The target is a plasmid recombination enzyme from Bacillota.

Target sequence: MSYFFIIKMQKLKASEILEAQFHNQREGVSKTNPYIDKEKSHLNYDILNPQRIDYQEAVEKRIEKAILSKKKIRKDAVRLCEILISSEKDFFNKLSEKEIKRFFMKGLEFLQKRYGAENIIYATVHYDEKTPHMHVGFVPITEDFRLNANDIFTRLNLVMLQDDLLIHLNEAGFVLKRSVSGNREELAKMFF

Starting binder sequence: DLEELMTPEARDLLRELRRLNVVPVFPDPDKAPTAEELRMVLDAHRDFPGPGGSPVYMLVGPRQ

The two are predicted to dock like this:
């Protein structure tokens, strides 16, 4: 039985980083997610950060170290990209806690290789919502050391991200599928 | 032009995703998405809300 794979990508400007931090690290009151179960928030963890971090400080530190140009970075430049990785609830319900941790670790390993491990600021796993998922945030630094999310996330590169990450997780032993109508027809045939 | 090839239900779902500032990304950009595919994107977006303001790109995996 295969389950569809979910990826969300969002490009964040400097003004949007604090909201992402508050959401991911459960700081303050979130009005945008009614599914948070506060009794489960202690199960949340970050693969890279054993303690809370300041996202803005981490992003600025990485930009200062990596960016070669002395020109000012525009106020409205994308400074953080976030990728969310998840699947169907039933996919996770069939996995042990150890297997779920391995799933997210494999996802992070792929993103570190694709986007540069030094550019990744956080890898936060949430267990206190409807379905387990991981938020991975990174500074969009190109191979030639420019801050440019659009050069990293072309349409072709987004399609290839879907393909390559799905293949990577399937090769690690996780049975995932595309969420297209053809996949549903194949599942129906399997039961009849 | 791909909207011409979509069912009325699929067009309504795409309009709703646009209103929510959600950009679905499918492996074949030249193939019209089905209503079922667009409903899956909408359901996934509702399950994983995030910060507002910037467009959200929802990625549907490749065929197996």
């Amino acid at each position: 039985m295969s389950y569809f794979f979910i990826i969300k990508m969002q490009k964040l400007k400097a003004s949007e980083i604090l909201e992402a931090q508050f959401h991911n690290q459960r700081e303050g009151v979130s009005k945008t997610n009614p599914y948070i179960d506060k009794e489960k928030s202690h199960l949340n963890y970050d693969i890279l950060n054993p303690q809370r971090i300041d996202y803005q400080e981490a992003v600025e530190k990485r930009i200062e170290k990596a960016i070669l140009s002395k020109k000012k970075i525009r106020k409205d430049a994308v400074r953080l990209c976030e990728i969310l990785i998840s699947s169907e609830k039933d996919f996770f319900n069939k996995l042990s806690e150890k297997e779920i941790k391995r799933f997210f670790m494999k996802g992070l390993e792929f993103l570190q290789k694709r986007y540069g491990a030094e550019n990744i600021i956080y890898a936060t796993v949430h267990y206190d919502e409807k379905t387990p998922h991981m938020h991975v945030g990174f500074v969009p630094i190109t191979e030639d050391f420019r801050l440019n999310a659009n050069d990293i996330f072309t349409r072709l590169n987004l399609v290839m991200l879907q393909d390559d990450l799905l293949i990577h997780l399937n090769e690690a032993g996780f049975v995932l599928k595309r969420s297209v109508s053809g996949n549903r027809e194949e599942l129906a045939k399997m039961f009849f | 032009d791909l909207e011409e090839l979509m069912t009325p239900e699929a067009r309504d779902l795409l309009r709703e995703l646009r209103r929510l500032n959600v950009v679905p990304v499918f492996p074949d950009p030249d193939k019209a998405p089905t209503a079922e595919e667009l409903r899956m994107v909408l359901d996934a977006h509702r399950d994983f809300p995030g910060p507002g303001g910037s467009p959200v790109y929802m990625l549907v995996g490749p065929r197996q």

Every structure and change in binding described here is a computed prediction, not a measurement.

## Round 1: Positions 59 and 64

L59->W + Q64->Y is predicted to be neutral, so the starting binder remains the parent sequence. In the binder's second strand, W59 keeps leucine's backbone hydrogen bond to target I7 and its contact with Q162, but no longer rests against I7 and L158. At the binder's tail, Y64 adds target M1 and S2 to an existing contact with K177. These gains and losses may cancel.

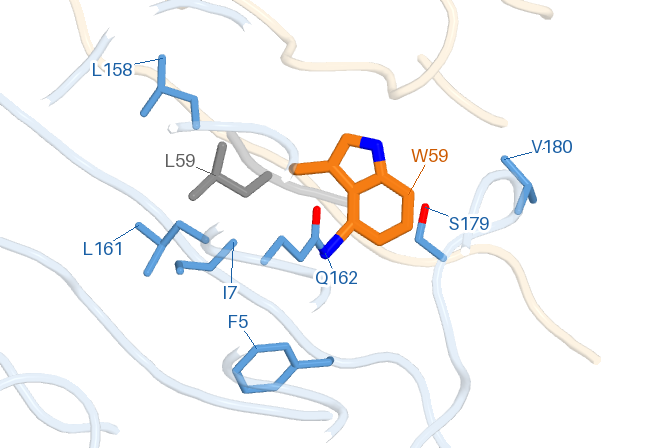
L59->W near target I7, L158 and Q162, with the old side chain in gray, the new one in orange and target residues in blue. Only one of the repeated predictions is pictured each time, with dashes for its possible hydrogen bonds; the description keeps to bonds found in a majority of the models.

## Round 2: Position 59

With L59->Y, the modelled interface improves, and the mutation enters the parent sequence. Tyrosine retains the backbone pairing with target I7 and leans on Q162, while binder D28 gains contact with target M190. Tryptophan makes the same local contacts, so these alone do not explain tyrosine's advantage.

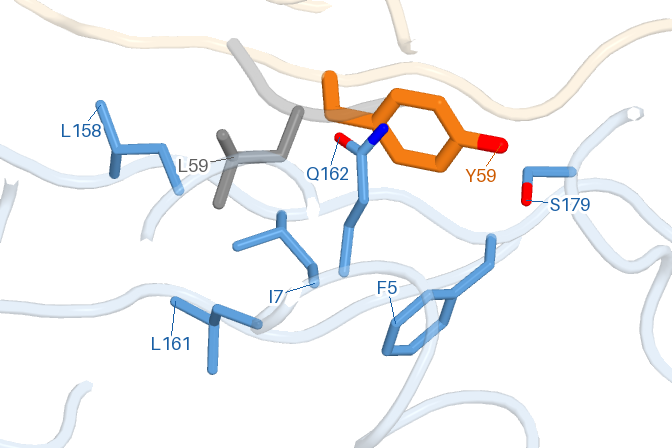
L59->Y beside target I7, L158, Q162 and S179.

## Round 3: Asparagine at 57

Y57->N is predicted to be harmful and is dropped. Y57, also in the second strand, pairs its backbone with target M9 and lies against M9 and L158. Asparagine loses that pairing and only grazes target K8 and M9. It is probably too short and polar to cover this hydrophobic patch.

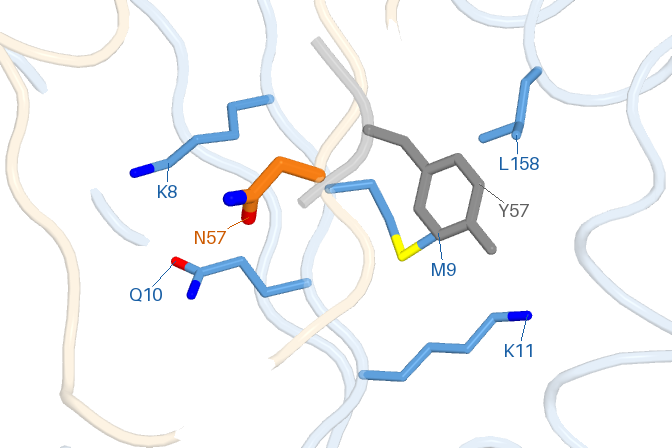
Y57->N with target K8, M9 and L158.

## Round 4: Phenylalanine at 57

Y57->F is predicted to be deleterious, so tyrosine stays. Phenylalanine lacks only the hydroxyl and preserves both the backbone bond to target M9 and the packing with M9 and L158. Binder Y59 even gains contact with target S179, leaving the setback unexplained.

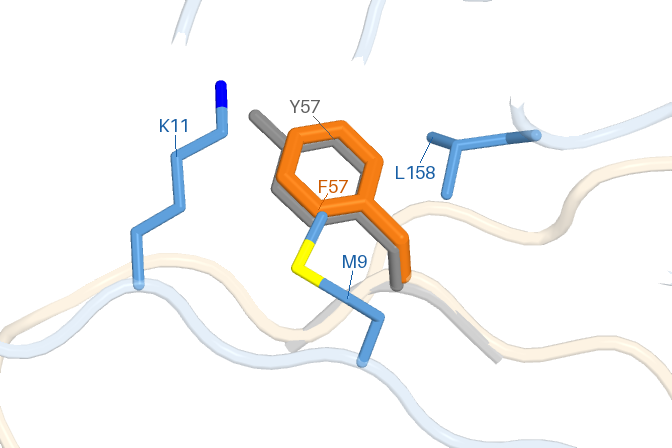
Y57->F alongside target M9, K11 and L158.

## Round 5: Leucine at 57

With Y57->L, the modelled interface deteriorates sharply, and the parent sequence stands. Leucine gives up the backbone bond to target M9 and the packing with M9 and L158, merely brushing I7 and K8. Despite some gains elsewhere, nearby contacts suffer: binder S54 loses its backbone bond to target E16, and binder V56 leaves target Q10. Hydrophobicity alone seems insufficient here, and a flat aromatic ring may help seat the strand.

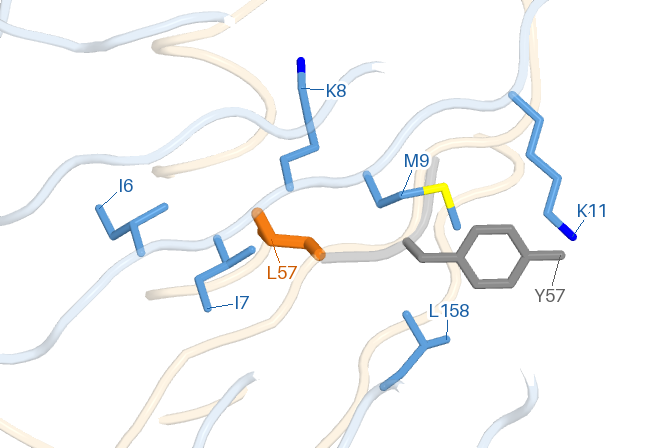
Y57->L among target I7, K8, M9 and L158.

## Round 6: Positions 23 and 30

V23->E + D30->N is predicted to be advantageous, and both mutations are carried forward. Position 23, in the binder's first strand, has no lasting target contact before or after, and loop position 30 only skims target M190 in either form. Elsewhere, binder Y59 settles against target I7, and binder R63 forms a salt bridge with target E88. The benefit may be indirect and cannot be assigned to either mutation.

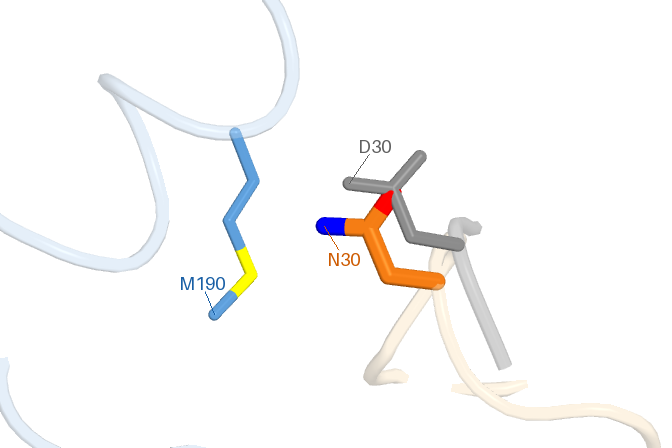
D30->N next to target M190.

## Round 7: Position 51

P51->Y is predicted to be beneficial and joins the parent sequence. Proline in this binder loop makes a backbone hydrogen bond to target Q10 and touches L12, E19 and A20. Tyrosine keeps all of this, reaches target H23 and E82, and hydrogen-bonds to N24 and E82. A large ring with a polar tip appears well matched to this mixed surface.

The surrounding loop adjusts too. Binder P49 and G53 gain backbone bonds to target K8 and E16 respectively, while binder F48 loses target T131 and binder S54 loses its bond to target K11.

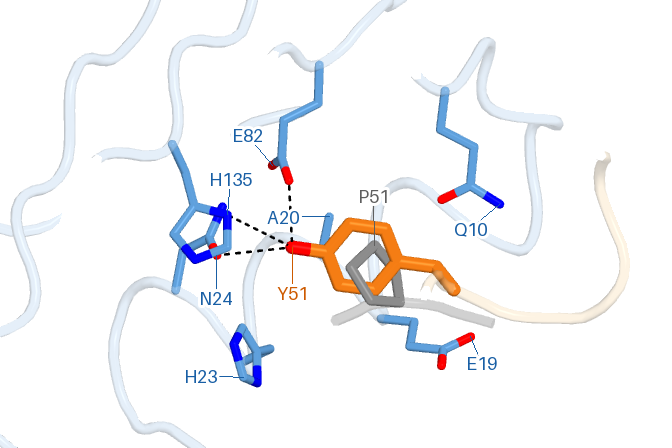
P51->Y with target Q10, E19, H23, N24 and E82.

## Round 8: Leucine at 52

G52->L is predicted to be damaging and is discarded. The glycine backbone hydrogen-bonds to target E19, whereas leucine makes only glancing contact with E16 and E19. Neighbouring binder G53 also loses its backbone bond to target E16. Glycine can adopt backbone angles that other residues resist, and this loop may depend on them.

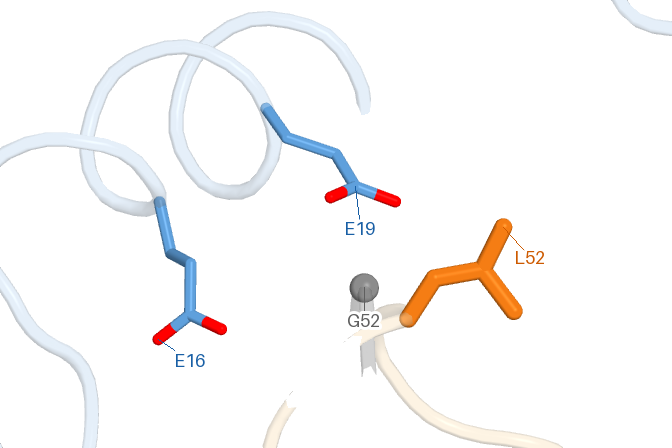
G52->L near target E16 and E19.

## Round 9: Positions 59 and 62

After Y59->I + P62->V, the modelled interface deteriorates, and neither mutation is kept. In the current parent sequence, Y59 hydrogen-bonds to target Q162 and S179. Isoleucine retains the backbone pairing with target I7 and touches L158, but its side chain cannot form those polar bonds. Binder loop residue P62 lies along target K177, R178 and S179, while valine scarcely reaches K177. Either loss could account for the result.

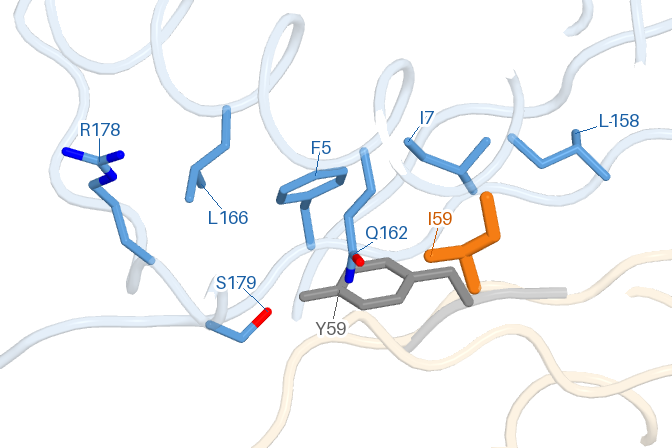
Y59->I among target I7, L158, Q162 and S179.

## Round 10: Positions 28 and 48

D28->Y + F48->L is predicted to be severely harmful, and both loop mutations are rejected. Binder F48 nestles among target I6, L84, S86 and H133, with a backbone bond to K8. Leucine holds only L84 and H133. Binder Y28 trades a faint contact with target M190 for packing against V180, and binder Y59 loses its hydrogen bonds to target Q162 and S179. An underfilled site at 48 is a plausible cause, but position 28 may share the blame.

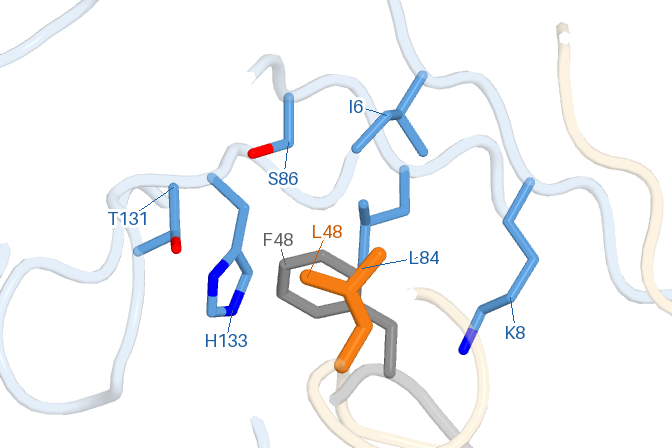
F48->L surrounded by target I6, K8, L84, S86 and H133.

## Round 11: Position 40

M40->Y is predicted to be deleterious, so methionine remains. Either residue contacts target F4 from the binder's second helix. The difference appears at binder Y59, which exchanges its hydrogen bonds to target Q162 and S179 for bonding to the backbone of L158. The bulkier ring at 40 may disturb the fit from a distance.

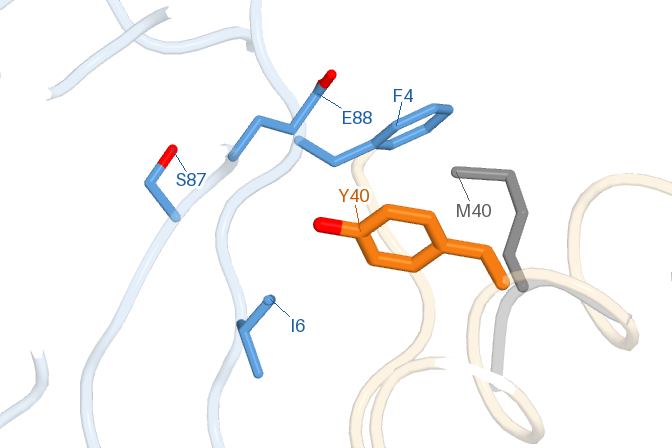
M40->Y beside target F4, I6, S87 and E88.

## Round 12: Glutamine at 52

G52->Q is predicted to be damaging, leaving the parent sequence unchanged. As with leucine, the backbone bond to target E19 disappears, along with that between binder G53 and target E16. Similar losses with polar and nonpolar side chains suggest that glycine's backbone freedom is what matters.

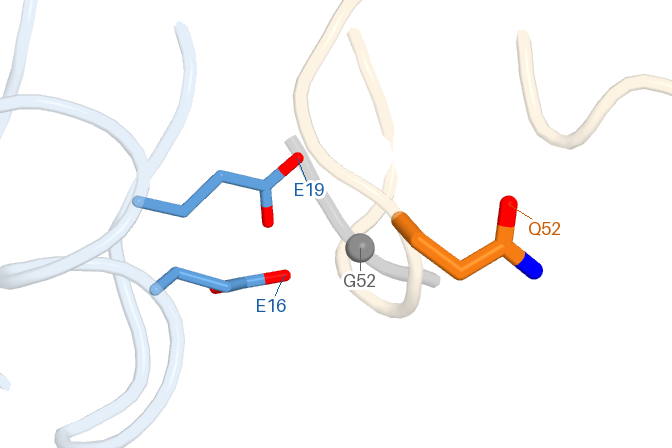
G52->Q near target E16 and E19.

## Round 13: Position 54

S54->H is predicted to be tolerated, with no clear gain, and is not adopted. Serine in this binder loop hydrogen-bonds to target Q10 and E16. Histidine keeps the backbone bond to Q10 but trades E16 for contacts with target K11 and V78. Binder Y51 loses target H23 and N24, while binder P29 and N30 gain target L187 and M190 respectively. The exchanges appear to balance.

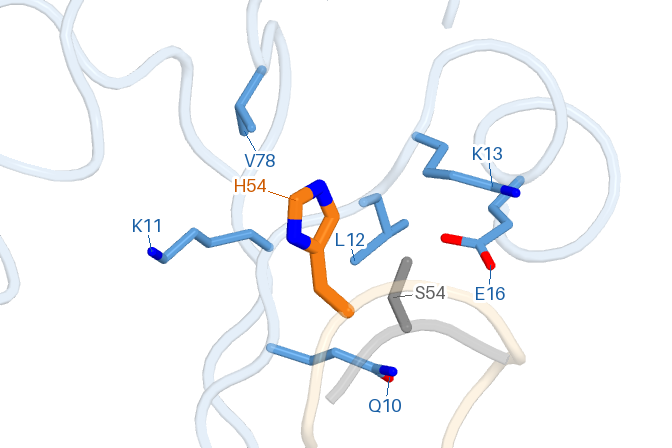
S54->H with target Q10, K11, E16 and V78.

## Round 14: Phenylalanine at 57 again

On the updated parent sequence, Y57->F is predicted to be neutral, and tyrosine is retained. Both rings again contact target M9 and L158 with the backbone pairing intact. The contrast with round 4 suggests that a mutation's effect can depend on the surrounding sequence, and that the hydroxyl is not always needed.

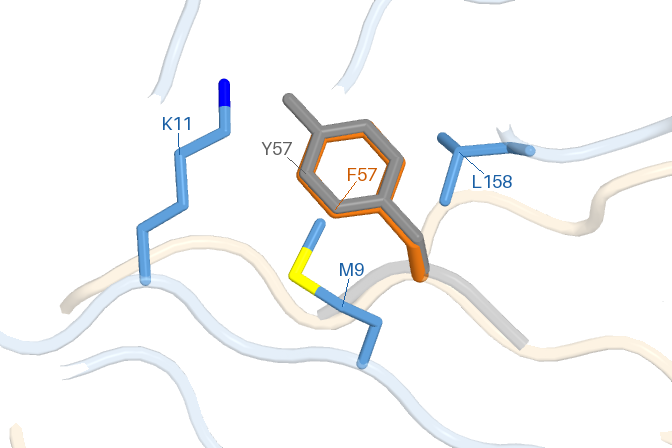
Y57->F beside target M9, K11 and L158.

## Round 15: Positions 30 and 56

N30->H + V56->I is predicted to be harmless but no better, and is not carried forward. H30 turns a marginal contact with target M190 into packing and a hydrogen bond to its backbone. In the second strand, I56 touches target K8 and Q10 just as valine does. Binder P49 loses its backbone bond to target K8, perhaps offsetting the gain.

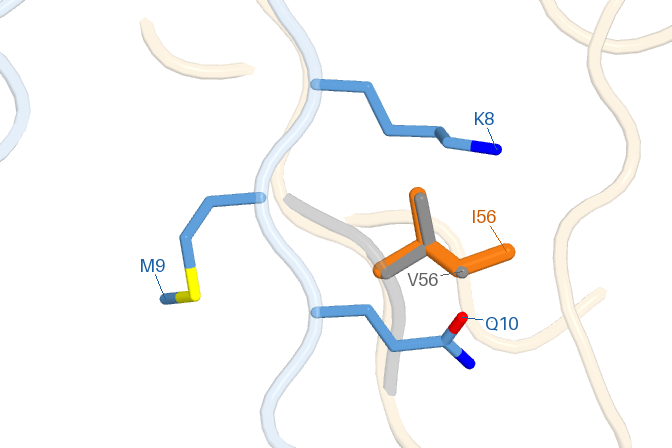
V56->I alongside target K8, M9 and Q10.

## The resulting design

The best design carries V23->E + D30->N + P51->Y + L59->Y. It is predicted to bind far better than the starting binder, and its interface is modelled with confidence.

Final binder sequence: DLEELMTPEARDLLRELRRLNVEPVFPDPNKAPTAEELRMVLDAHRDFPGYGGSPVYMYVGPRQ

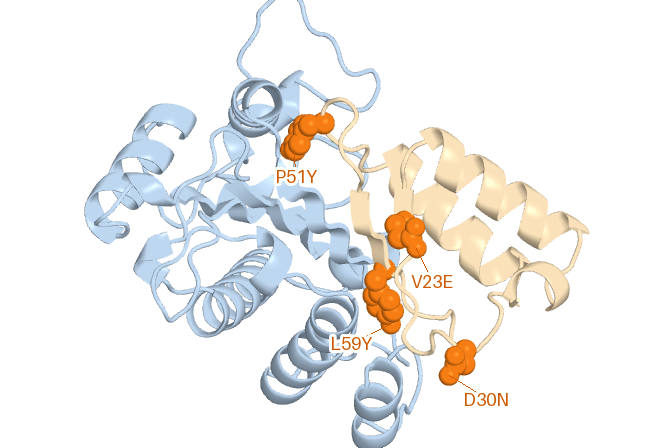
The final complex, with the target in pale blue, the binder in pale orange and the side chains that differ from the start as orange spheres.

## What this target wants

The predictions favor a binder strand whose backbone pairs with target M9 and I7 through positions 57 and 59, continuing to target F5 through G61. Position 57 does best with an aromatic ring against target M9 and L158, tyrosine being the safer choice. Tyrosine is also favored at 59, where it can hydrogen-bond to target Q162 and S179.

In the preceding binder loop, the models favor tyrosine at 51, reaching target N24 and E82, and glycine at 52. Phenylalanine at 48 appears worth preserving, although its replacement is tested only in a pair. E23 and N30 are predicted to help as a pair despite little direct contact, while positions 54, 56 and 64 show some latitude.

The predictions argue against asparagine or leucine at 57, leucine or glutamine at 52, and tyrosine at 40. They also disfavor the combinations Y59->I + P62->V and D28->Y + F48->L, each of which removes a well-seated aromatic ring.